Edits to an antibody Fv against a transcription regulator

The target was a transcription regulator, or possibly one domain of it: MGTSTDDSEASDEFPPEKRLEAPNTRLIKAGIATIPDMETLQECVAYENAHQNRTQILRRLKWKAEELREGEE

The starting Fv, with heavy and light chains each numbered sequentially, was: VH: QVQLVQSGAEVKKPGASVKVSCKASGYTFTSYGMHWVRQAPGQGLEWIGTIFRSGGLAYYNQKFKNRVTMTRDTSTSTAYMELSRLRSEDTAVYYCARDNYGYGIVYKLGDIWGQGTTLTVSS VL: DIQMTQSPSSLSASVGDRVTITCKASQSDGPDLFPYLNWYQQKPGKAPKLLIYAATSLESGVPSRFSGSGSGTDFTLTISPVQAEDFATYYCQQSFYSSGTFGAGTKLELK

Computed backbone of the complex, before any changes:
Amino acid sequence: MGTSTDDSEASDEFPPEKRLEAPNTRLIKAGIATIPDMETLQECVAYENAHQNRTQILRRLKWKAEELREGEE
Amino acid sequence: QVQLVQSGAEVKKPGASVKVSCKASGYTFTSYGMHWVRQAPGQGLEWIGTIFRSGGLAYYNQKFKNRVTMTRDTSTSTAYMELSRLRSEDTAVYYCARDNYGYGIVYKLGDIWGQGTTLTVSS
Amino acid sequence: DIQMTQSPSSLSASVGDRVTITCKASQSDGPDLFPYLNWYQQKPGKAPKLLIYAATSLESGVPSRFSGSGSGTDFTLTISPVQAEDFATYYCQQSFYSSGTFGAGTKLELK
């Protein structure tokens, strides 16, 4: 596992930890809504699975994945 | 021709470490991540972890947490997997497989696989 | 973690047969896996080969006699008609959760 000191450079200013460990549900939902692409989504799913593994958060990430796929069509 | 060529077979004693390499050719290495998957003799496939193309972040199967490290060297187009504190149950063939995640709606694991690296751990 | 159960563990078939292999998530509380389900073929001594991705999509170069279907937690690989080169072991794999879970495999043998 990487340490917190191994977190992203400038190109990853909103890493999964920051996005998914926000202090309340509203901020977590907003952070998920701003996921811009499938790779970022995959990183968020991987993070959630490796940490809190919350079913509701994983469900929201899946819905966002479906949104990203539709937007690319 | 797109291919992944892995390092040769390894024989190790319990407690040692192994570092398997996976050299990519024929595609833009930095545009894809890499998965590592193993297969013990007579058994099925087991995912070990993934190193993503962005920033070199890696995520591991919890079974291997604290024993596995995945890295890559973009100057040589080579991915690495290091497994430490080896045990006899780590005896397996280890595969690298290209991560084709992030291509639109396509969610592929292993559209291209390495040939496999056999690791034998015995006392 | 989600476990993927494949059925059957092995089966015998003749060239020309229609075979179906199923893959089911073991836990009902998990989210719907569609379309994050892949199928692989593996022959002895060789690396796995991707057959089907996104549950139903045929990988380039894979014959149309292979097809995938399913949704929710239940997925099916169908081979029709079976050819001599199809005798191999088949694996399903869910690809949404980062821990990537393979089924235990289904060995298709010549009758």

Every structure and every effect on binding described here was computed rather than measured.

Step 1. Applied to the starting design, arginine in place of heavy Leu57 was predicted to favor binding strongly. The leucine, in CDR-H2, had only grazed target Glu43. Arginine formed salt bridges with target Asp12 and Glu43 and lay against Pro15, while heavy Tyr59 gained packing and a hydrogen bond with the same glutamate. A long, positive side chain probably suited this acidic patch much better than a hydrocarbon. Although heavy Tyr107 came off target Arg69, the variant became the current lead.

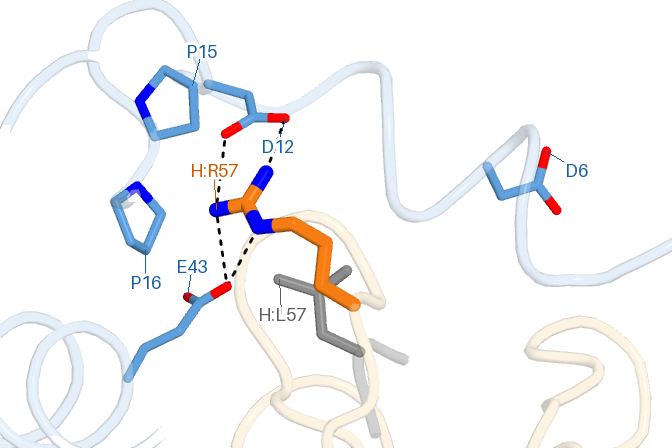
Arginine (orange) in place of heavy Leu57 (gray), with target Asp12, Pro15 and Glu43 among the residues in blue. Dashes in these pictures mark polar contacts in a single prediction; only those that persist from model to model count as bonds in the text.

Step 2. With arginine in place of heavy Gly56, the modelled interaction with the target suffered badly. The glycine had just brushed target Asp7, whereas arginine paired with Glu9 and Asp12. The pose shifted, however: heavy Arg57 left target Glu43 and Pro15 for Glu17, and heavy Tyr59 lost its hydrogen bond to Glu43. The new contacts apparently could not repay the disruption around that glutamate.

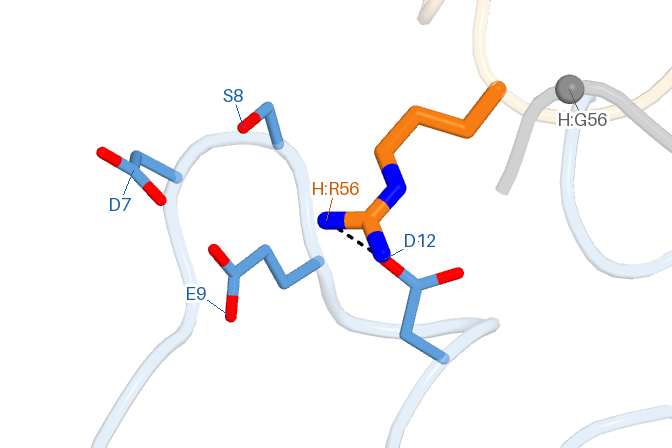
Arginine in place of heavy Gly56, with target Asp7, Ser8, Glu9 and Asp12.

Step 3. Introducing tyrosine in place of heavy Phe52 gave a decline in predicted binding. Either ring rested on target Gln42, Glu43 and Ala46, so the hydroxyl added no contact, and nearby heavy Ser54 lost its hydrogen bond to target Glu39. The extra polar group may have disturbed the seating of CDR-H2 on this helix.

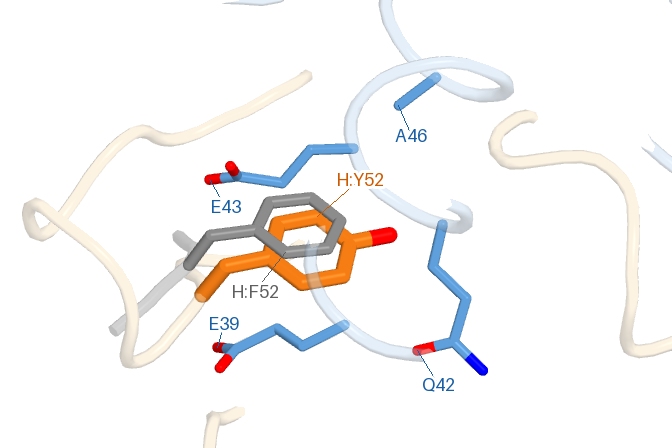
Tyrosine in place of heavy Phe52, with target Glu39, Gln42, Glu43 and Ala46.

Step 4. With threonine in place of light Phe96, computed affinity fell far below that of the current lead. This CDR-L3 ring had nestled against target Leu41, Val45, Leu61 and Lys62, a largely hydrophobic surface spanning two helices. The variant could not be placed reliably on the target, so its contacts were unknown, but a small polar residue presumably could not cover that surface.

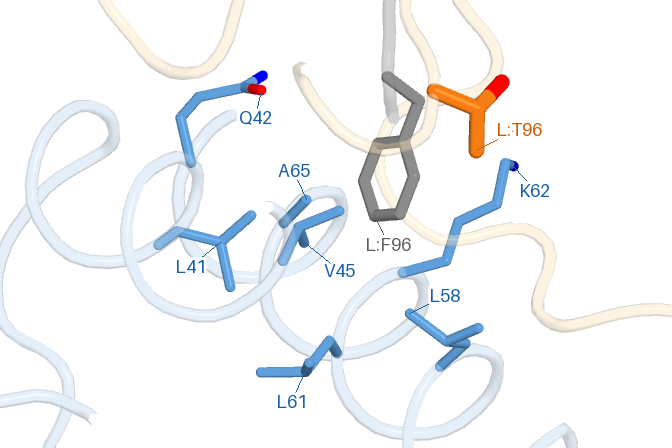
Threonine in place of light Phe96, laid onto the earlier pose, with target Leu41, Val45, Leu61 and Lys62.

Step 5. Per the model, asparagine in place of light Asp32 probably left recognition of the target intact. Both residues made a backbone hydrogen bond from CDR-L1 to target Lys62, which suggested that the negative charge mattered little. Heavy Arg57 slipped off target Pro15 at no evident cost, and the aspartate was kept.

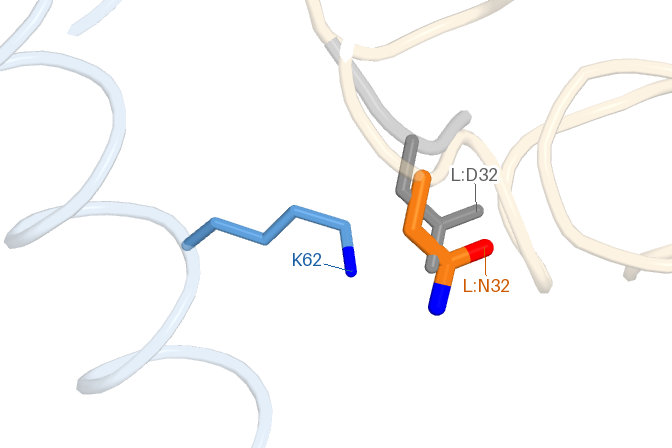
Asparagine in place of light Asp32, with target Lys62.

Step 6. Isoleucine in place of heavy Gly55 was predicted to be a wash. Glycine had skimmed target Asp7, Ser8 and Asp12, and isoleucine settled against Asp12. Elsewhere, heavy Gly104 gained a backbone hydrogen bond to target Glu72 and light Asp32 a salt bridge to target Lys62, while heavy Arg57 lost target Pro15. The position seemed to accept bulk without profiting from it, and the edit was set aside.

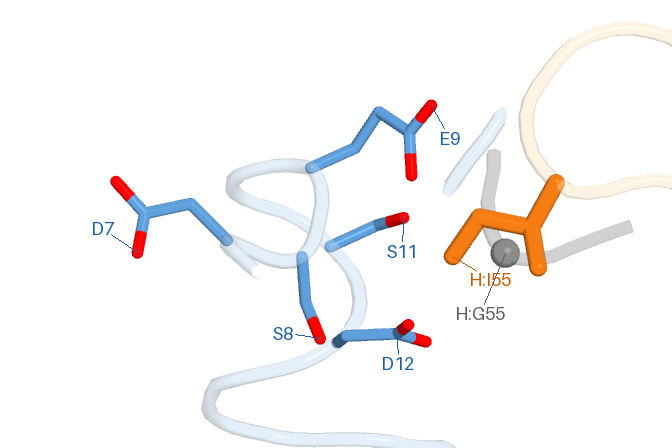
Isoleucine in place of heavy Gly55, with target Asp7, Ser8 and Asp12.

Step 7. Applied to the current lead, glutamine in place of light Ser95 disfavored binding in the model. Both residues made only glancing contact with target Gln42. The one loss was in the other chain, the hydrogen bond from heavy Ser54 to target Glu39, so the local contacts did not explain the result.

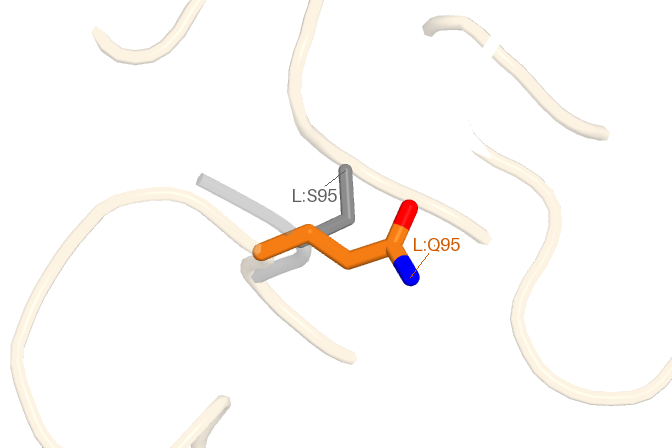
Glutamine in place of light Ser95, with no target residue near enough to be drawn.

Step 8. With serine in place of both heavy Gly55 and heavy Ile105, the predicted interaction benefited. Where the glycine had only skirted target Asp7, Ser8 and Asp12, Ser55 gave target Glu43 another hydrogen bond. In CDR-H3, Ile105 had lightly touched target Arg69, and its replacement had no stable contact. The new bond was a plausible cause, but neither edit was tested alone. Both were carried into the current lead.

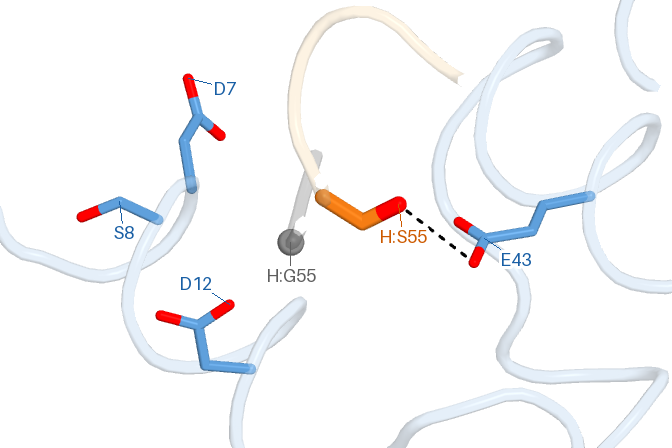
Serine in place of heavy Gly55, with target Asp7, Ser8, Asp12 and Glu43.

Step 9. Putting threonine in place of light Asp32 produced no real shift in computed binding. The backbone hydrogen bond to target Lys62 faded to a marginal contact. Together with the asparagine result, this implied that neither the charge nor that bond contributed much, and the current lead stood.

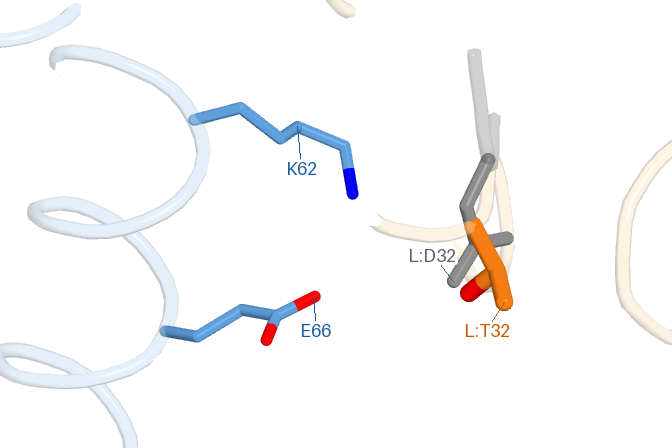
Threonine in place of light Asp32, with target Lys62 and Glu66.

Step 10. For the variant with glycine in place of heavy Arg57, expected affinity fell relative to the current lead. Removing the side chain removed the salt bridge to target Glu43 and left only a faint contact there. A new hydrogen bond from light Ser98 to target Asn49 evidently did not compensate. This suggested that arginine had contributed something of its own, beyond getting rid of the leucine.

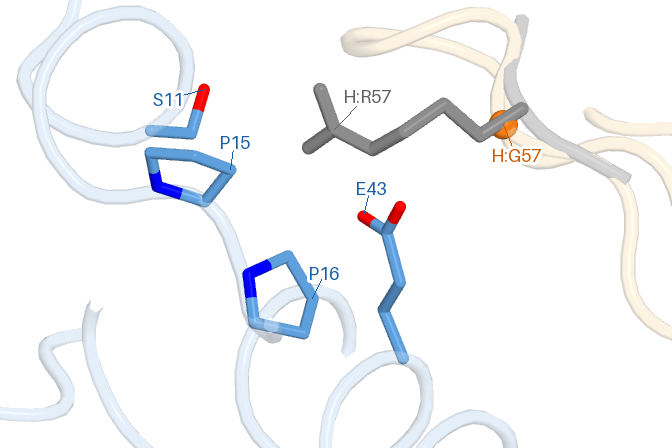
Glycine in place of heavy Arg57, with target Ser11, Pro15, Pro16 and Glu43.

Step 11. Lysine in place of heavy Arg57, together with alanine in place of light Tyr36, probably impaired recognition, according to the model. Lysine kept the positive charge but paired with target Glu17 instead of Glu43. In CDR-L1, alanine gave up the tyrosine's packing against target Lys62 and found no lasting partner. Either loss, or both, could have been responsible.

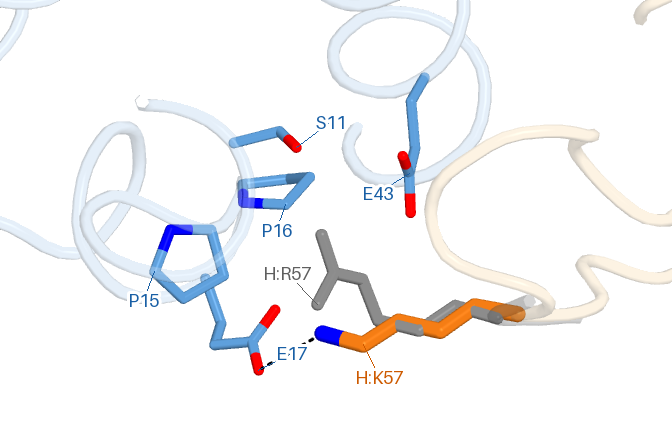
Lysine in place of heavy Arg57, with target Pro15, Glu17 and Glu43.

Step 12. Methionine in place of heavy Tyr59, with histidine in place of heavy Gly102, was a likely setback for predicted binding. The CDR-H2 tyrosine had hydrogen-bonded to target Glu43 and lain across Glu43, Ala46 and Tyr47, of which methionine kept only Ala46. Heavy position 102 had no consistent contact before or after. The pose shifted, and heavy Ser55 gained hydrogen bonds to target Glu39, but heavy Arg53 lost its hold on that residue and heavy Phe52 left target Ala46. The contacts pointed toward the missing tyrosine, though an indirect effect of the histidine remained possible.

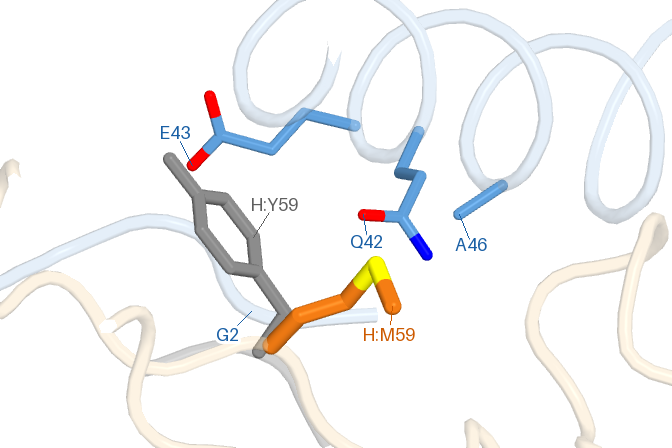
Methionine in place of heavy Tyr59, the old binder laid onto the new pose, with target Gln42, Glu43 and Ala46.

Step 13. Applied to the current lead, glycine in place of heavy Tyr59 strongly disfavored modelled binding. The hydrogen bond to target Glu43 and all the ring's packing vanished, leaving a slight touch on Ala46. Heavy Arg53 also stopped packing against target Glu39. The missing side chain probably left a gap over the helix, and glycine may have loosened CDR-H2 as well.

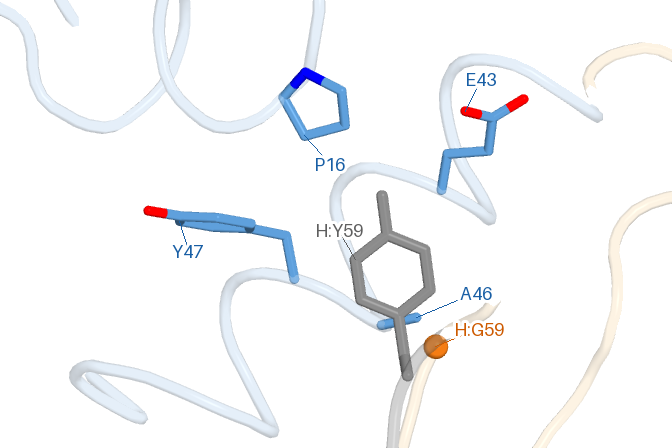
Glycine in place of heavy Tyr59, with target Pro16, Glu43, Ala46 and Tyr47.

Step 14. With asparagine in place of heavy Gly33, the computed interaction benefited. The CDR-H1 glycine had made no steady contact, and asparagine only just reached target Gln42, but the pose shifted and CDR-H3 engaged differently. Heavy Tyr103 came to rest on target Arg69, heavy Val106 met target Val45, and heavy Tyr107 hydrogen-bonded to target Asn49, while heavy Tyr101 left Gln42. The gain was therefore probably indirect. This variant became the current lead.

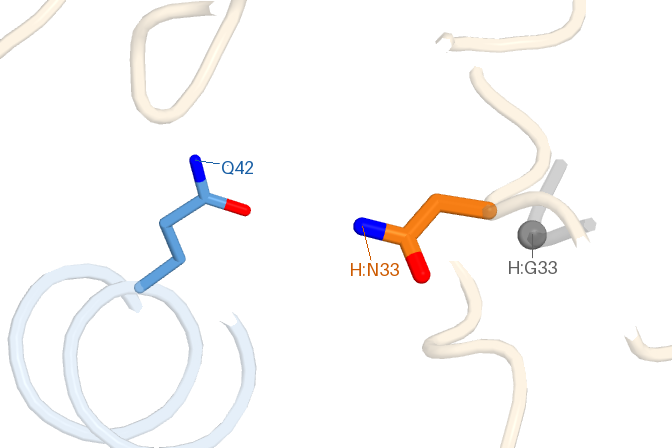
Asparagine in place of heavy Gly33, with target Gln42.

Step 15. Introducing arginine in place of heavy Ser54 and phenylalanine in place of light Tyr97 left predicted binding about where it was. Arginine kept the backbone hydrogen bond to target Glu39, exchanged serine's side-chain bond for packing, and added a salt bridge to target Asp37 and a hydrogen bond to Thr40. Phenylalanine stayed on target Leu58 and also reached Lys62. The added contacts brought no net benefit, though the edits might have offset each other, and neither was kept.

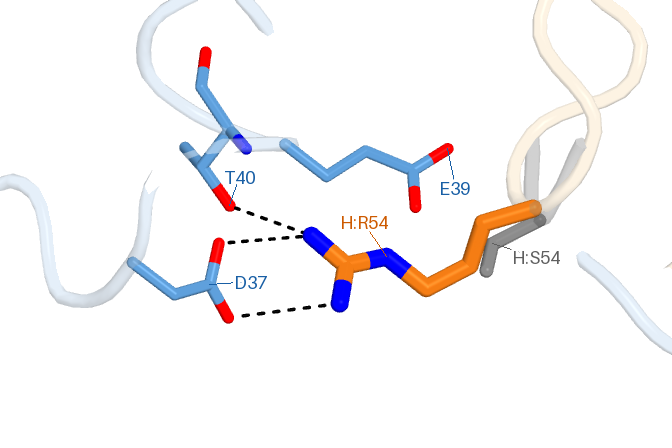
Arginine in place of heavy Ser54, with target Asp37, Glu39 and Thr40.

Step 16. With lysine in place of heavy Tyr107, modelled affinity fell relative to the current lead. The hydrogen bond to target Asn49 was lost, and lysine lay against Gln42 instead. Heavy Tyr101 returned to target Gln42 and heavy Ser105 met target Met38, but heavy Tyr103 left target Arg69 and heavy Val106 left Gln42 and Val45. The edit appeared to undo the CDR-H3 arrangement that had come with heavy Asn33.

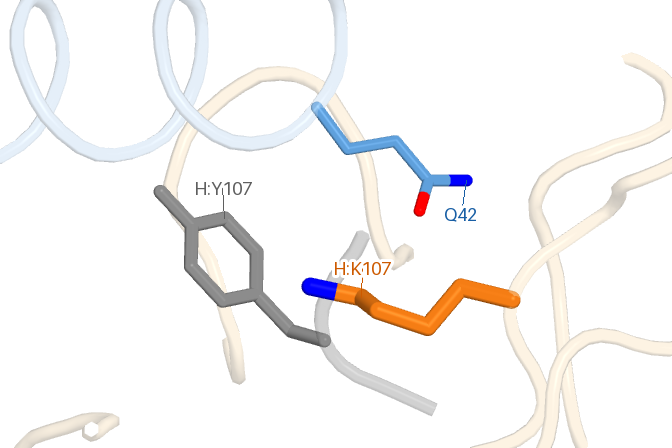
Lysine in place of heavy Tyr107, the old binder laid onto the new pose, with target Gln42.

Step 17. Per the model, phenylalanine in place of heavy Tyr59 probably impaired recognition of the target. The ring still covered target Ala46 and Tyr47 but lost both the hydrogen bond and the packing with Glu43. Heavy Arg57 also abandoned target Asp12 and Glu43 for Glu17, and light Phe96 lost target Leu58. The hydroxyl thus seemed to help organize the polar network around Glu43.

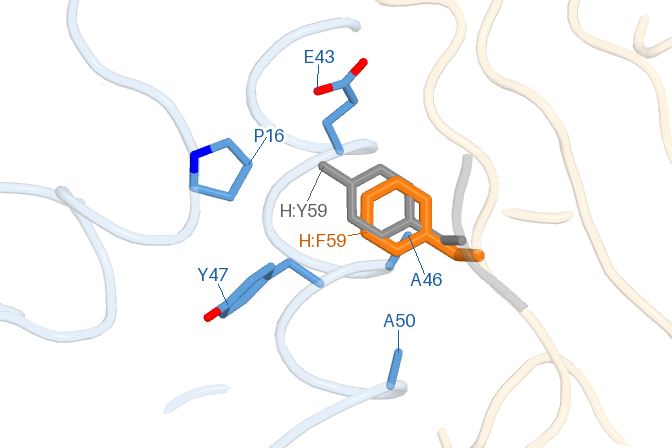
Phenylalanine in place of heavy Tyr59, with target Glu43, Ala46, Tyr47 and Ala50.

The best design was the lead from step 14, predicted to bind far better than the start. It carried asparagine in place of Gly33, serine in place of Gly55, arginine in place of Leu57 and serine in place of Ile105, all in the heavy chain.

Its sequence was: VH: QVQLVQSGAEVKKPGASVKVSCKASGYTFTSYNMHWVRQAPGQGLEWIGTIFRSSGRAYYNQKFKNRVTMTRDTSTSTAYMELSRLRSEDTAVYYCARDNYGYGSVYKLGDIWGQGTTLTVSS VL: DIQMTQSPSSLSASVGDRVTITCKASQSDGPDLFPYLNWYQQKPGKAPKLLIYAATSLESGVPSRFSGSGSGTDFTLTISPVQAEDFATYYCQQSFYSSGTFGAGTKLELK

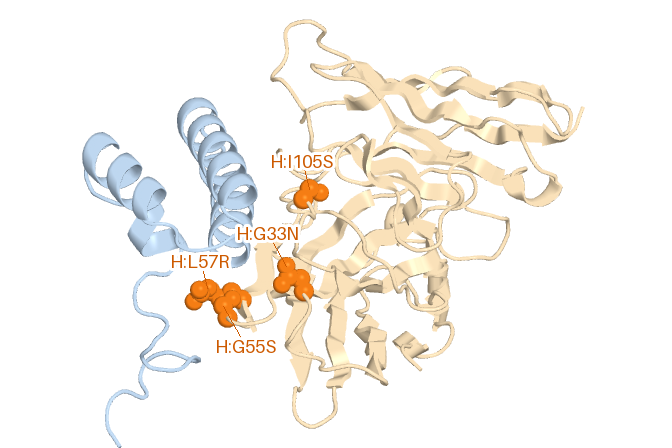
The final complex, with the target pale blue, the binder pale orange and the side chains that differ from the start as orange spheres.

The predictions favored a binder that surrounded target Glu43 with partners from CDR-H2: arginine at heavy 57 for the salt bridge, and tyrosine at heavy 59 for both its ring and its hydroxyl. Serine at heavy 55 joined that network, although its benefit was seen only alongside serine at heavy 105. On the same helix, phenylalanine was preferred to tyrosine at heavy 52, and heavy Arg53 and Ser54 held target Glu39. The other apparent anchor was a large hydrophobic ring at light 96, lying on target Val45, Leu58, Leu61 and Lys62. Asparagine at heavy 33 and tyrosine at heavy 107 were also favored, probably for setting CDR-H3 against target Val45, Asn49 and Arg69.

The predictions argued against small side chains at heavy 57, heavy 59 or light 96, and against glutamine at light 95 or lysine at heavy 107. Light 32 tolerated both neutral polar replacements. Although the target was acidic, added positive charge paid only when well placed: arginine at heavy 56 made new salt bridges, yet disrupted the contacts with target Glu43 and sharply lowered predicted binding.